The starting design is a 117-residue nanobody directed at FlbT, a repressor of flagellar biosynthesis from Alphaproteobacteria. All three of its CDR loops rest against the target.

Target sequence: MGLKFRLKPGERLAINGAVVRNPADRVLEIEVMNSAALLHEKDVMQPEQADNFMRRIYLYVQLMLLEPENRLAHGEAFEKMHALARHEAEMKSDGPSLALYEAVADLVRREDYFPALRQIQAVIGRPGFSRPPEN

Starting nanobody: DVQLVESGGGVVQPGGSLRLSCVASGYTFSRYDFGWYRQAPGKEREKVAHIIVGDITIYADSAKGRFTISRDESKNTVYLQMNSLRPEDTAAYYCRARRVFTGEDYWGQGTLVTVSS

A model of the two together, with the target as the first chain:
């Protein structure tokens, strides 16, 4: 018994770092038979979207999920950005952001990357909804 | 589309330095992650260095401490500064621009680096 999901025409999905696209003009149903790192295109942040601390944190967590071979370097980037983001939230007395950053860091340190992304999405929404049409 | 043109390759003695340049097309520069790859004769192409948003840099173990990737957005150029070069660094070096998840993946024509006595 595998995990099933649906791809609309043209939709893309990351699976363990590979990107697959539904090239058909109809919905495809795909079953993933074992554990995999999955990220739908609507959850993918592109580099140009990462224009503040919270979005940059999202991007680095996304990279740790999608590029495990570079996880150490991306994790180092995450910790640096997290420290800056926490400092800013502390200076602004922004309790909600501080709590979010702490929750995200706890999840990242447990390698629970997708739940960490979901925590950030509760504030910024899914990155794919705000992207302009593809060139 | 992105177009990439590498330059700066050449012949250098062991211990020497070279600076590779990769000029990228126009106003799309900020949309892409950039990297340098190399391919020695008879070997598979391998990642050397990568630069992402926020100027975060990632290096292969063979490059750490010797090579530096950087970019100058005003010139639409990505650089690879190579110091303390060794004969095993001899390869064709390629610039790559990609945008994760869109399938956009652009390569330059390559520039040859030869490190020999």
């Amino acid at each position: 018994m595998g995990l099933k999901f649906r791809l609309k025409p043209g939709e893309r999905l990351a699976i363990n770092g590979a990107v697959v696209r539904n090239p058909a003009d109809r919905v495809l149903e795909i079953e993933v038979m074992n554990s995999a790192a999955l990220l739908h295109e609507k959850d993918v942040m592109q580099p140009e979207q990462a224009d503040n601390f919270m979005r940059r944190i999202y991007l680095y967590v996304q990279l740790m999920l999608l590029e495990p071979e570079n996880r150490l370097a991306h994790g180092e980037a995450f910790e640096k950005m997290h420290a800056l983001a926490r400092h800013e939230a502390e200076m602004k007395s922004d309790g909600p952001s501080l709590a979010l950053y702490e929750a995200v860091a706890d999840l990242v340190r447990r390698e629970d990357y997708f739940p960490a992304l979901r925590q950030i999405q509760a504030v910024i929404g899914r990155p794919g909804f705000s992207r302009p049409p593809e060139n | 589309d992105v177009q990439l043109v590498e330059s700066g390759g050449g012949v250098v003695q062991p211990g020497g330095s070279l600076r590779l340049s990769c000029v990228a097309s126009g106003y799309t520069f900020s949309r892409y992650d950039f990297g340098w790859y190399r391919q020695a004769p008879g070997k598979e192409r391998e990642k050397v260095a990568h630069i992402i948003v926020g100027d975060i840099t990632i290096y292969a173990d063979s490059a750490k401490g010797r090579f530096t990737i950087s970019r100058d957005e005003s010139k639409n150029t990505v650089y690879l500064q190579m110091n303390s070069l060794r004969p095993e660094d001899t390869a064709a070096y390629y610039c790559r621009a990609r945008r994760v998840f869109t399938g956009e993946d652009y390569w330059g024509q390559g520039t040859l680096v030869t490190v020999s006595s």

All structures and outcomes are computed, by comparing predicted interfaces, and none is measured. Numbering is sequential along each chain and follows no antibody scheme.

In CDR1, Arg31 lies against target Glu48. CDR2 covers a helical surface of FlbT, with Val53 on target Pro47 and Leu59, Ile56 on target Tyr60 and Ala77, and Ile58 on target Asn70 and Ala73. In CDR3, Arg98 and Arg99 form salt bridges with target Glu67 and Glu48, respectively, while Phe101 reaches the target's strands around Arg12, Ala14 and Val19.

The first step changes binder phenylalanine 101 to leucine, and the predicted hold on the target is neither tighter nor looser. Leucine keeps the backbone hydrogen bond to target Arg12 and most of the packing, losing target His40, while binder Val100 gains target Val44. A smaller hydrophobic side chain apparently suffices in this arrangement. The starting design remains the incumbent, the best design so far.

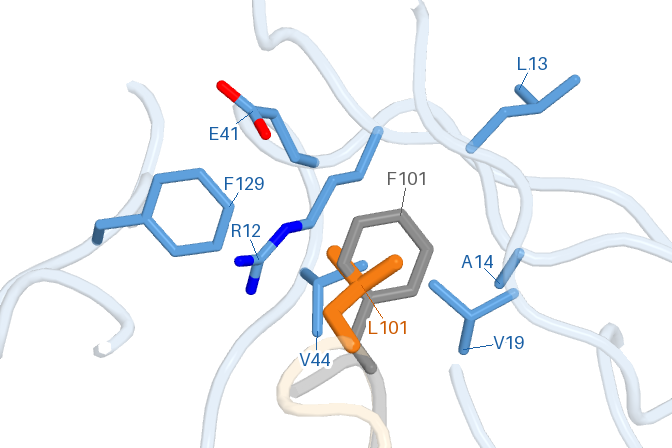
Phenylalanine 101 (gray) to leucine (orange), with target residues including Arg12, Val19 and Val44 in blue. These views use one predicted model apiece and draw its polar contacts as dashes; some don't hold up in repeat predictions, and the text doesn't count them.

For arginine 98 to histidine together with phenylalanine 101 to leucine, the takeaway is that predicted binding deteriorates. The variant has no reliable pose, so its contacts are unknown. Since the leucine alone is neutral, the likely cause is histidine, which is too short and too rarely charged to replace arginine opposite target Glu67.

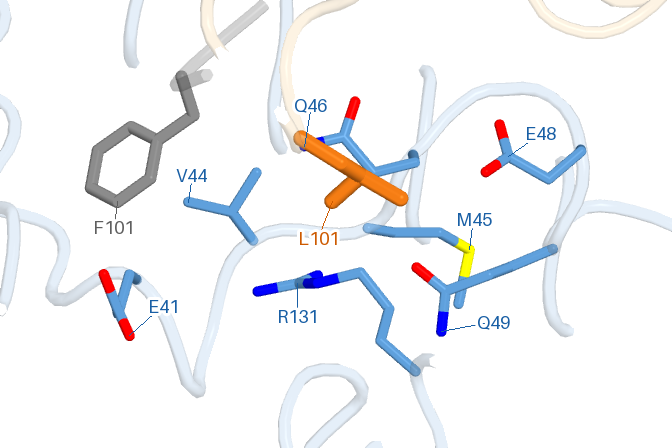
Phenylalanine 101 to leucine, with the variant overlaid on the earlier pose near target Glu41, Val44 and Gln46.

Valine 100 to leucine with threonine 102 to leucine amounts to a predicted improvement. Binder Leu100 retains the backbone hydrogen bond to target Gln46 and extends to the nonpolar Pro47 and Leu63. Where threonine only grazed the target, Leu102 lies against target Arg12 and makes a backbone hydrogen bond to it. Binder Phe101 also shifts from the strands toward target Leu63, Leu66 and Glu67. Added burial plausibly helps, though neither mutation is isolated. Both are carried forward.

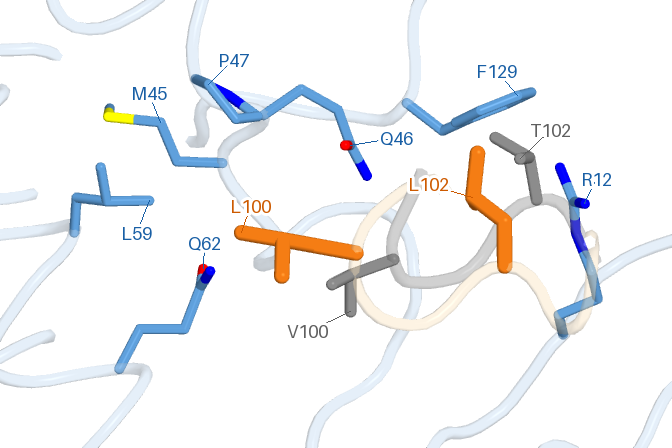
Valine 100 and threonine 102 to leucine, near target Arg12, Gln46 and Pro47.

Combining serine 30 to phenylalanine, isoleucine 56 to leucine and isoleucine 58 to arginine weakens predicted binding. Binder Phe30 finds no lasting partner, Leu56 loses target Tyr60, and Arg58 trades packing against target Asn70 and Ala73 for a hydrogen bond to Asn70. Thinner nonpolar coverage of the helices may be responsible, and the incumbent stays.

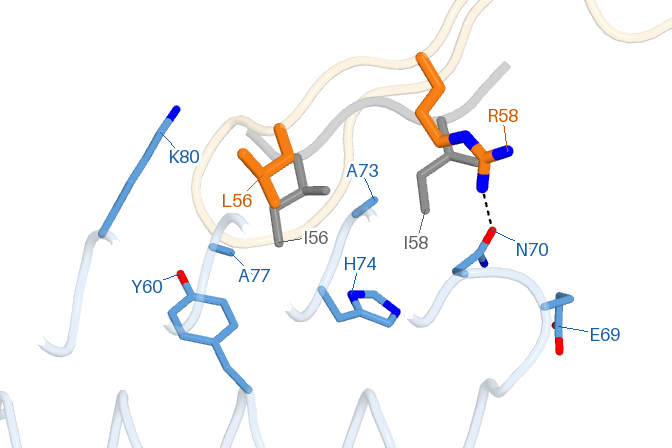
Isoleucine 56 to leucine and isoleucine 58 to arginine, near target Tyr60, Asn70 and Ala77.

The next step applies phenylalanine 101 to leucine to the current incumbent, and the modelled hold is looser. The ring now lies against target Gln62, Leu63, Leu66 and Glu67, whereas leucine reaches only target Val44. A formerly neutral mutation thus becomes costly, probably because the ring has acquired helical contacts that leucine cannot span.

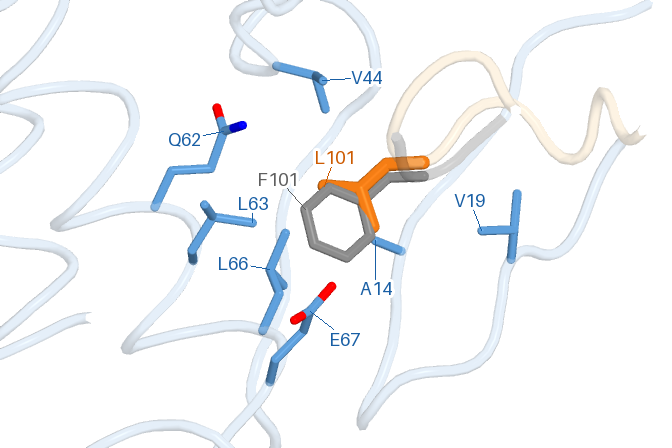
Phenylalanine 101 to leucine, near target Val44, Leu63 and Leu66.

With valine 53 to proline, computed binding deteriorates sharply. Valine touches target Pro47 and Leu59, but the variant cannot be placed with confidence. Proline restricts the backbone and may disturb CDR2 in this sequence context, although no contacts are available to confirm that.

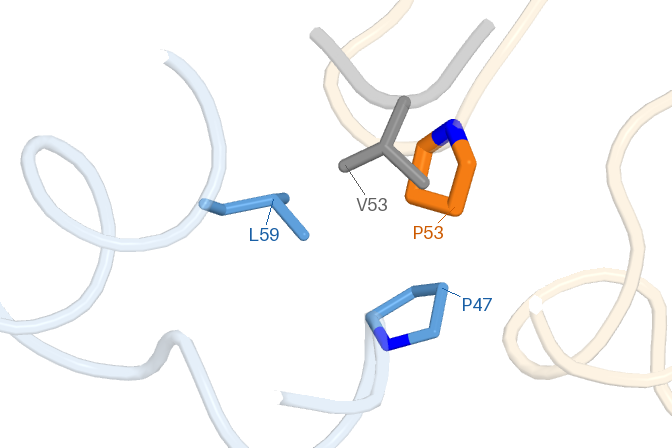
Valine 53 to proline, beside target Pro47 and Leu59.

Phenylalanine 29 to leucine, valine 53 to proline and aspartate 55 to tyrosine together give a predicted improvement. The aspartate had no stable contact, but binder Tyr55 settles against target Tyr60, Leu63, His74 and Ala77 and hydrogen-bonds to His74. A ring with a polar tip suits this largely nonpolar patch. Binder Pro53 touches target Pro47, as Ile52 now does, and binder Ile58 gains target His74. Binder Leu100 loses target Leu63, and position 29 stays out of the interface. Tyrosine may explain why proline is now tolerated, but this step does not isolate it. The variant becomes the incumbent.

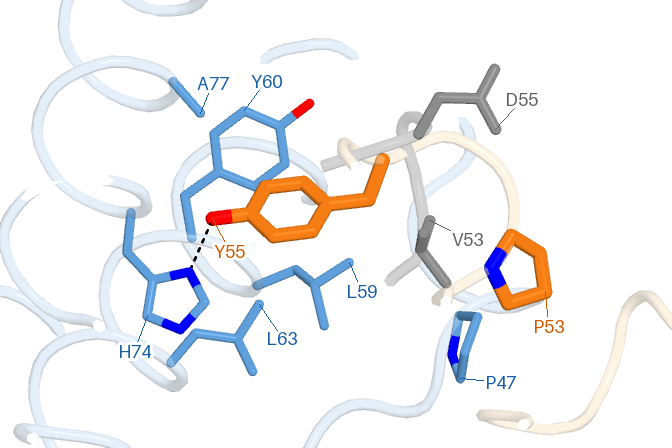
Valine 53 to proline and aspartate 55 to tyrosine, near target Pro47, Tyr60 and His74.

Changing glycine 54 to glutamate, isoleucine 58 to leucine and leucine 102 to phenylalanine loosens the predicted hold. Binder Glu54 finds no steady partner, and Leu58 loses target His74. Binder Phe102 spreads to target Val19, Gln46 and Arg131 but lacks the backbone hydrogen bond to Arg12. The salt bridge from binder Arg98 to target Glu67 also disappears. These losses seem to outweigh the new contacts.

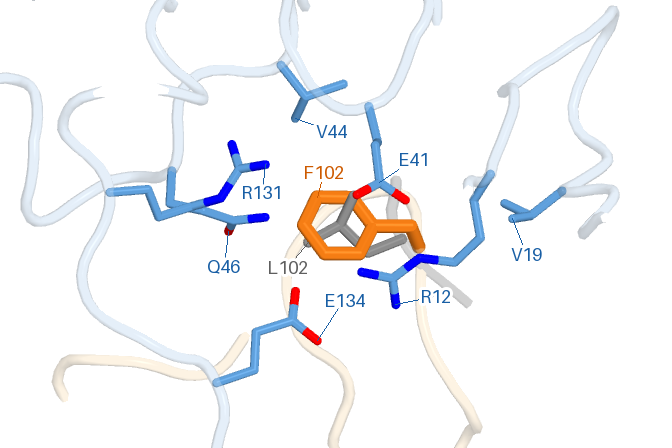
Leucine 102 to phenylalanine, near target Arg12, Val44 and Arg131.

Tyrosine 55 to threonine, arginine 99 to phenylalanine and leucine 100 to phenylalanine add up to a large predicted setback. No dependable pose emerges. The mutations remove both the ring beside target His74 and the charge paired with target Glu48, but the cost of each cannot be separated.

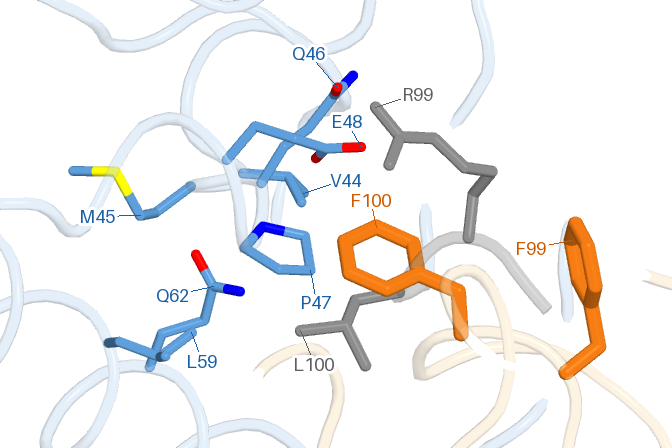
Arginine 99 and leucine 100 to phenylalanine, near target Gln46, Pro47 and Glu48.

Arginine 31 to alanine weakens modelled binding. In the incumbent, this arginine forms a salt bridge with target Glu48. Alanine instead touches target Pro132 and Pro133, and binder Ile58 loses target His74. A methyl group's packing appears to be a poor exchange for the charge pair.

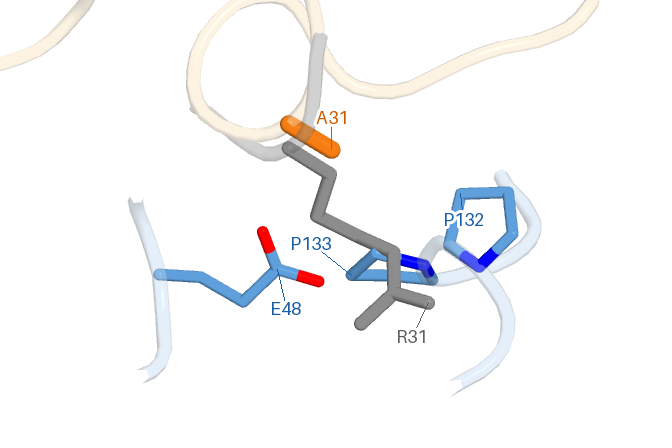
Arginine 31 to alanine, with target Glu48, Pro132 and Pro133.

When arginine 31 to alanine is paired with isoleucine 58 to leucine, the expected hold is again looser than the incumbent's. The bridge from position 31 to target Glu48 is gone, and binder Leu58 touches target Asn70 but not His74. Alanine alone is already unfavorable, so leucine's own effect is unclear.

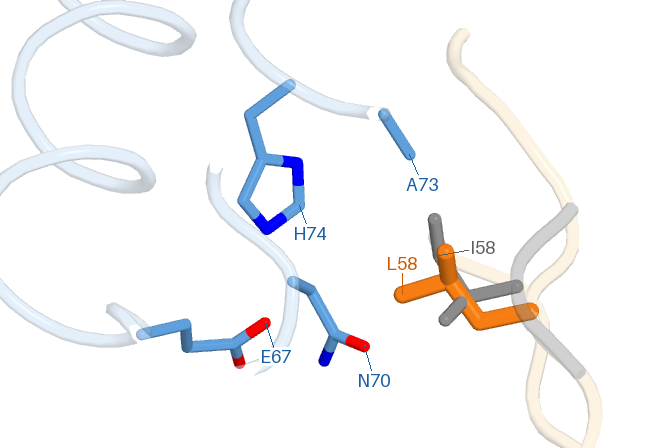
Isoleucine 58 to leucine, near target Asn70, Ala73 and His74.

For glutamate 104 to proline, the finding is that predicted binding improves. The glutamate's salt bridge with target Arg12 is lost, and proline makes no persistent contact. However, binder Arg99 gains a hydrogen bond to target Gln46, and binder Leu100 regains target Leu63. The benefit is probably indirect, perhaps through a stiffer CDR3 that positions these residues better. The mutation is kept.

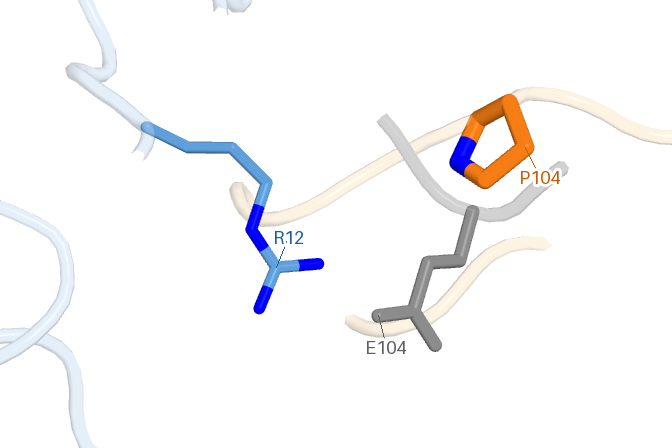
Glutamate 104 to proline, with target Arg12.

Tyrosine 55 to histidine is a large computed setback. The incumbent's contacts with target Tyr60, Leu63, His74 and Ala77 give way to an uncertain pose. This single mutation suggests that the patch needs tyrosine's size or hydroxyl, which a smaller, more polar ring does not supply.

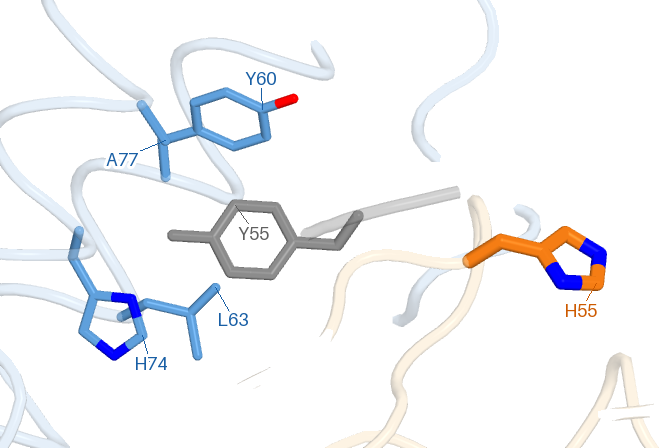
Tyrosine 55 to histidine, with the variant overlaid on the earlier pose near target Tyr60, Leu63, His74 and Ala77.

Glycine 54 to serine with arginine 99 to methionine weakens predicted binding. Serine makes no lasting contact. Methionine lies against target Gln46 and Glu134 but loses arginine's hydrogen bond to Gln46 and salt bridge with Glu48. Binder Lys47, in the framework, and Arg98 also lose their bridges to target Glu67. Lost charge pairing is the likeliest explanation, though serine may contribute.

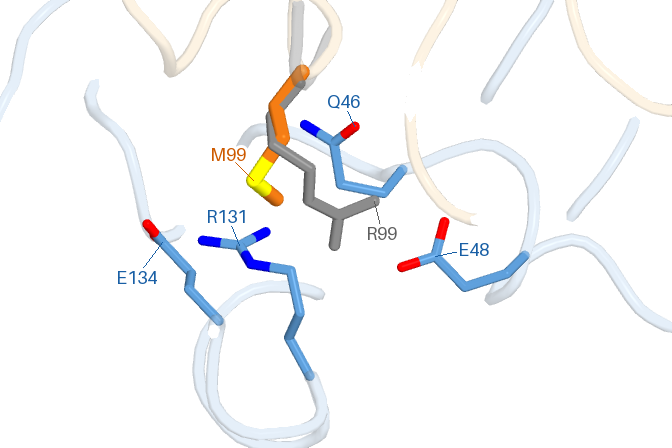
Arginine 99 to methionine, near target Gln46, Glu48 and Glu134.

Changing leucine 100 to valine and leucine 102 to phenylalanine makes the predicted hold far looser. Valine keeps the backbone hydrogen bond to target Gln46 but no longer reaches Pro47 or Leu63. Phenylalanine again lacks the backbone hydrogen bond to target Arg12. Target Glu67 also loses binder Lys47 and now lies close to binder Asp33, a potentially repulsive pairing. The incumbent is retained.

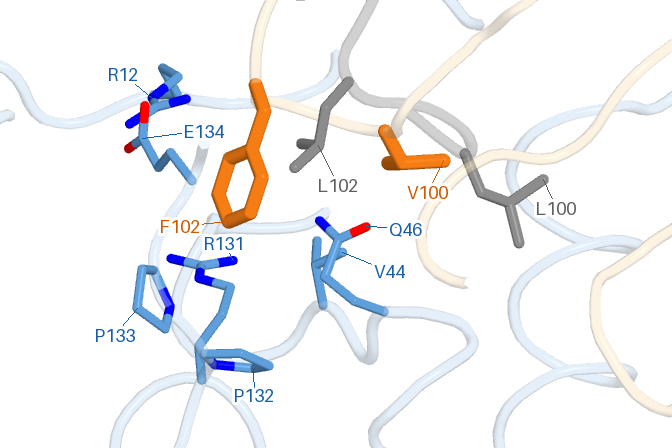
Leucine 100 to valine and leucine 102 to phenylalanine, with the old binder overlaid on the new pose near target Arg12, Gln46 and Arg131.

The best design overall is the incumbent produced by glutamate 104 to proline. It differs from the start by Leu29, Pro53, Tyr55, Leu100, Leu102 and Pro104, and is predicted to bind far better, with a confidently modelled interface.

Final nanobody: DVQLVESGGGVVQPGGSLRLSCVASGYTLSRYDFGWYRQAPGKEREKVAHIIPGYITIYADSAKGRFTISRDESKNTVYLQMNSLRPEDTAAYYCRARRLFLGPDYWGQGTLVTVSS

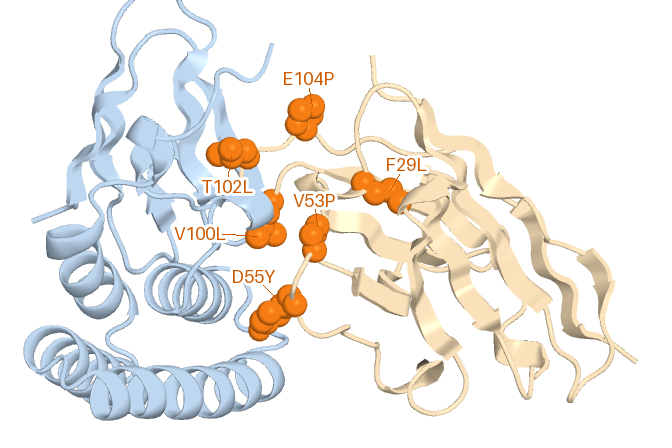
The final complex, with the target pale blue, the binder pale orange and side chains that differ from the start as orange spheres.

The predictions favor a binder that covers FlbT's nonpolar helical surface and pairs with the nearby glutamates. In CDR2, that means tyrosine at 55 against target Tyr60, Leu63, His74 and Ala77, with weaker evidence for isoleucines at 56 and 58. In CDR3, it means leucine at 100, phenylalanine at 101 and leucine at 102, preserving the backbone hydrogen bonds to target Gln46 and Arg12. Positive side chains are favored at binder positions 31 and 99, facing target Glu48, and at 47 and 98, facing target Glu67. Proline helps at binder position 104, but at 53 it is tolerated only alongside other mutations. The predictions argue against removing the interface arginines, shrinking the side chains at 55 or 101 in this arrangement, and combinations that put phenylalanine at 102.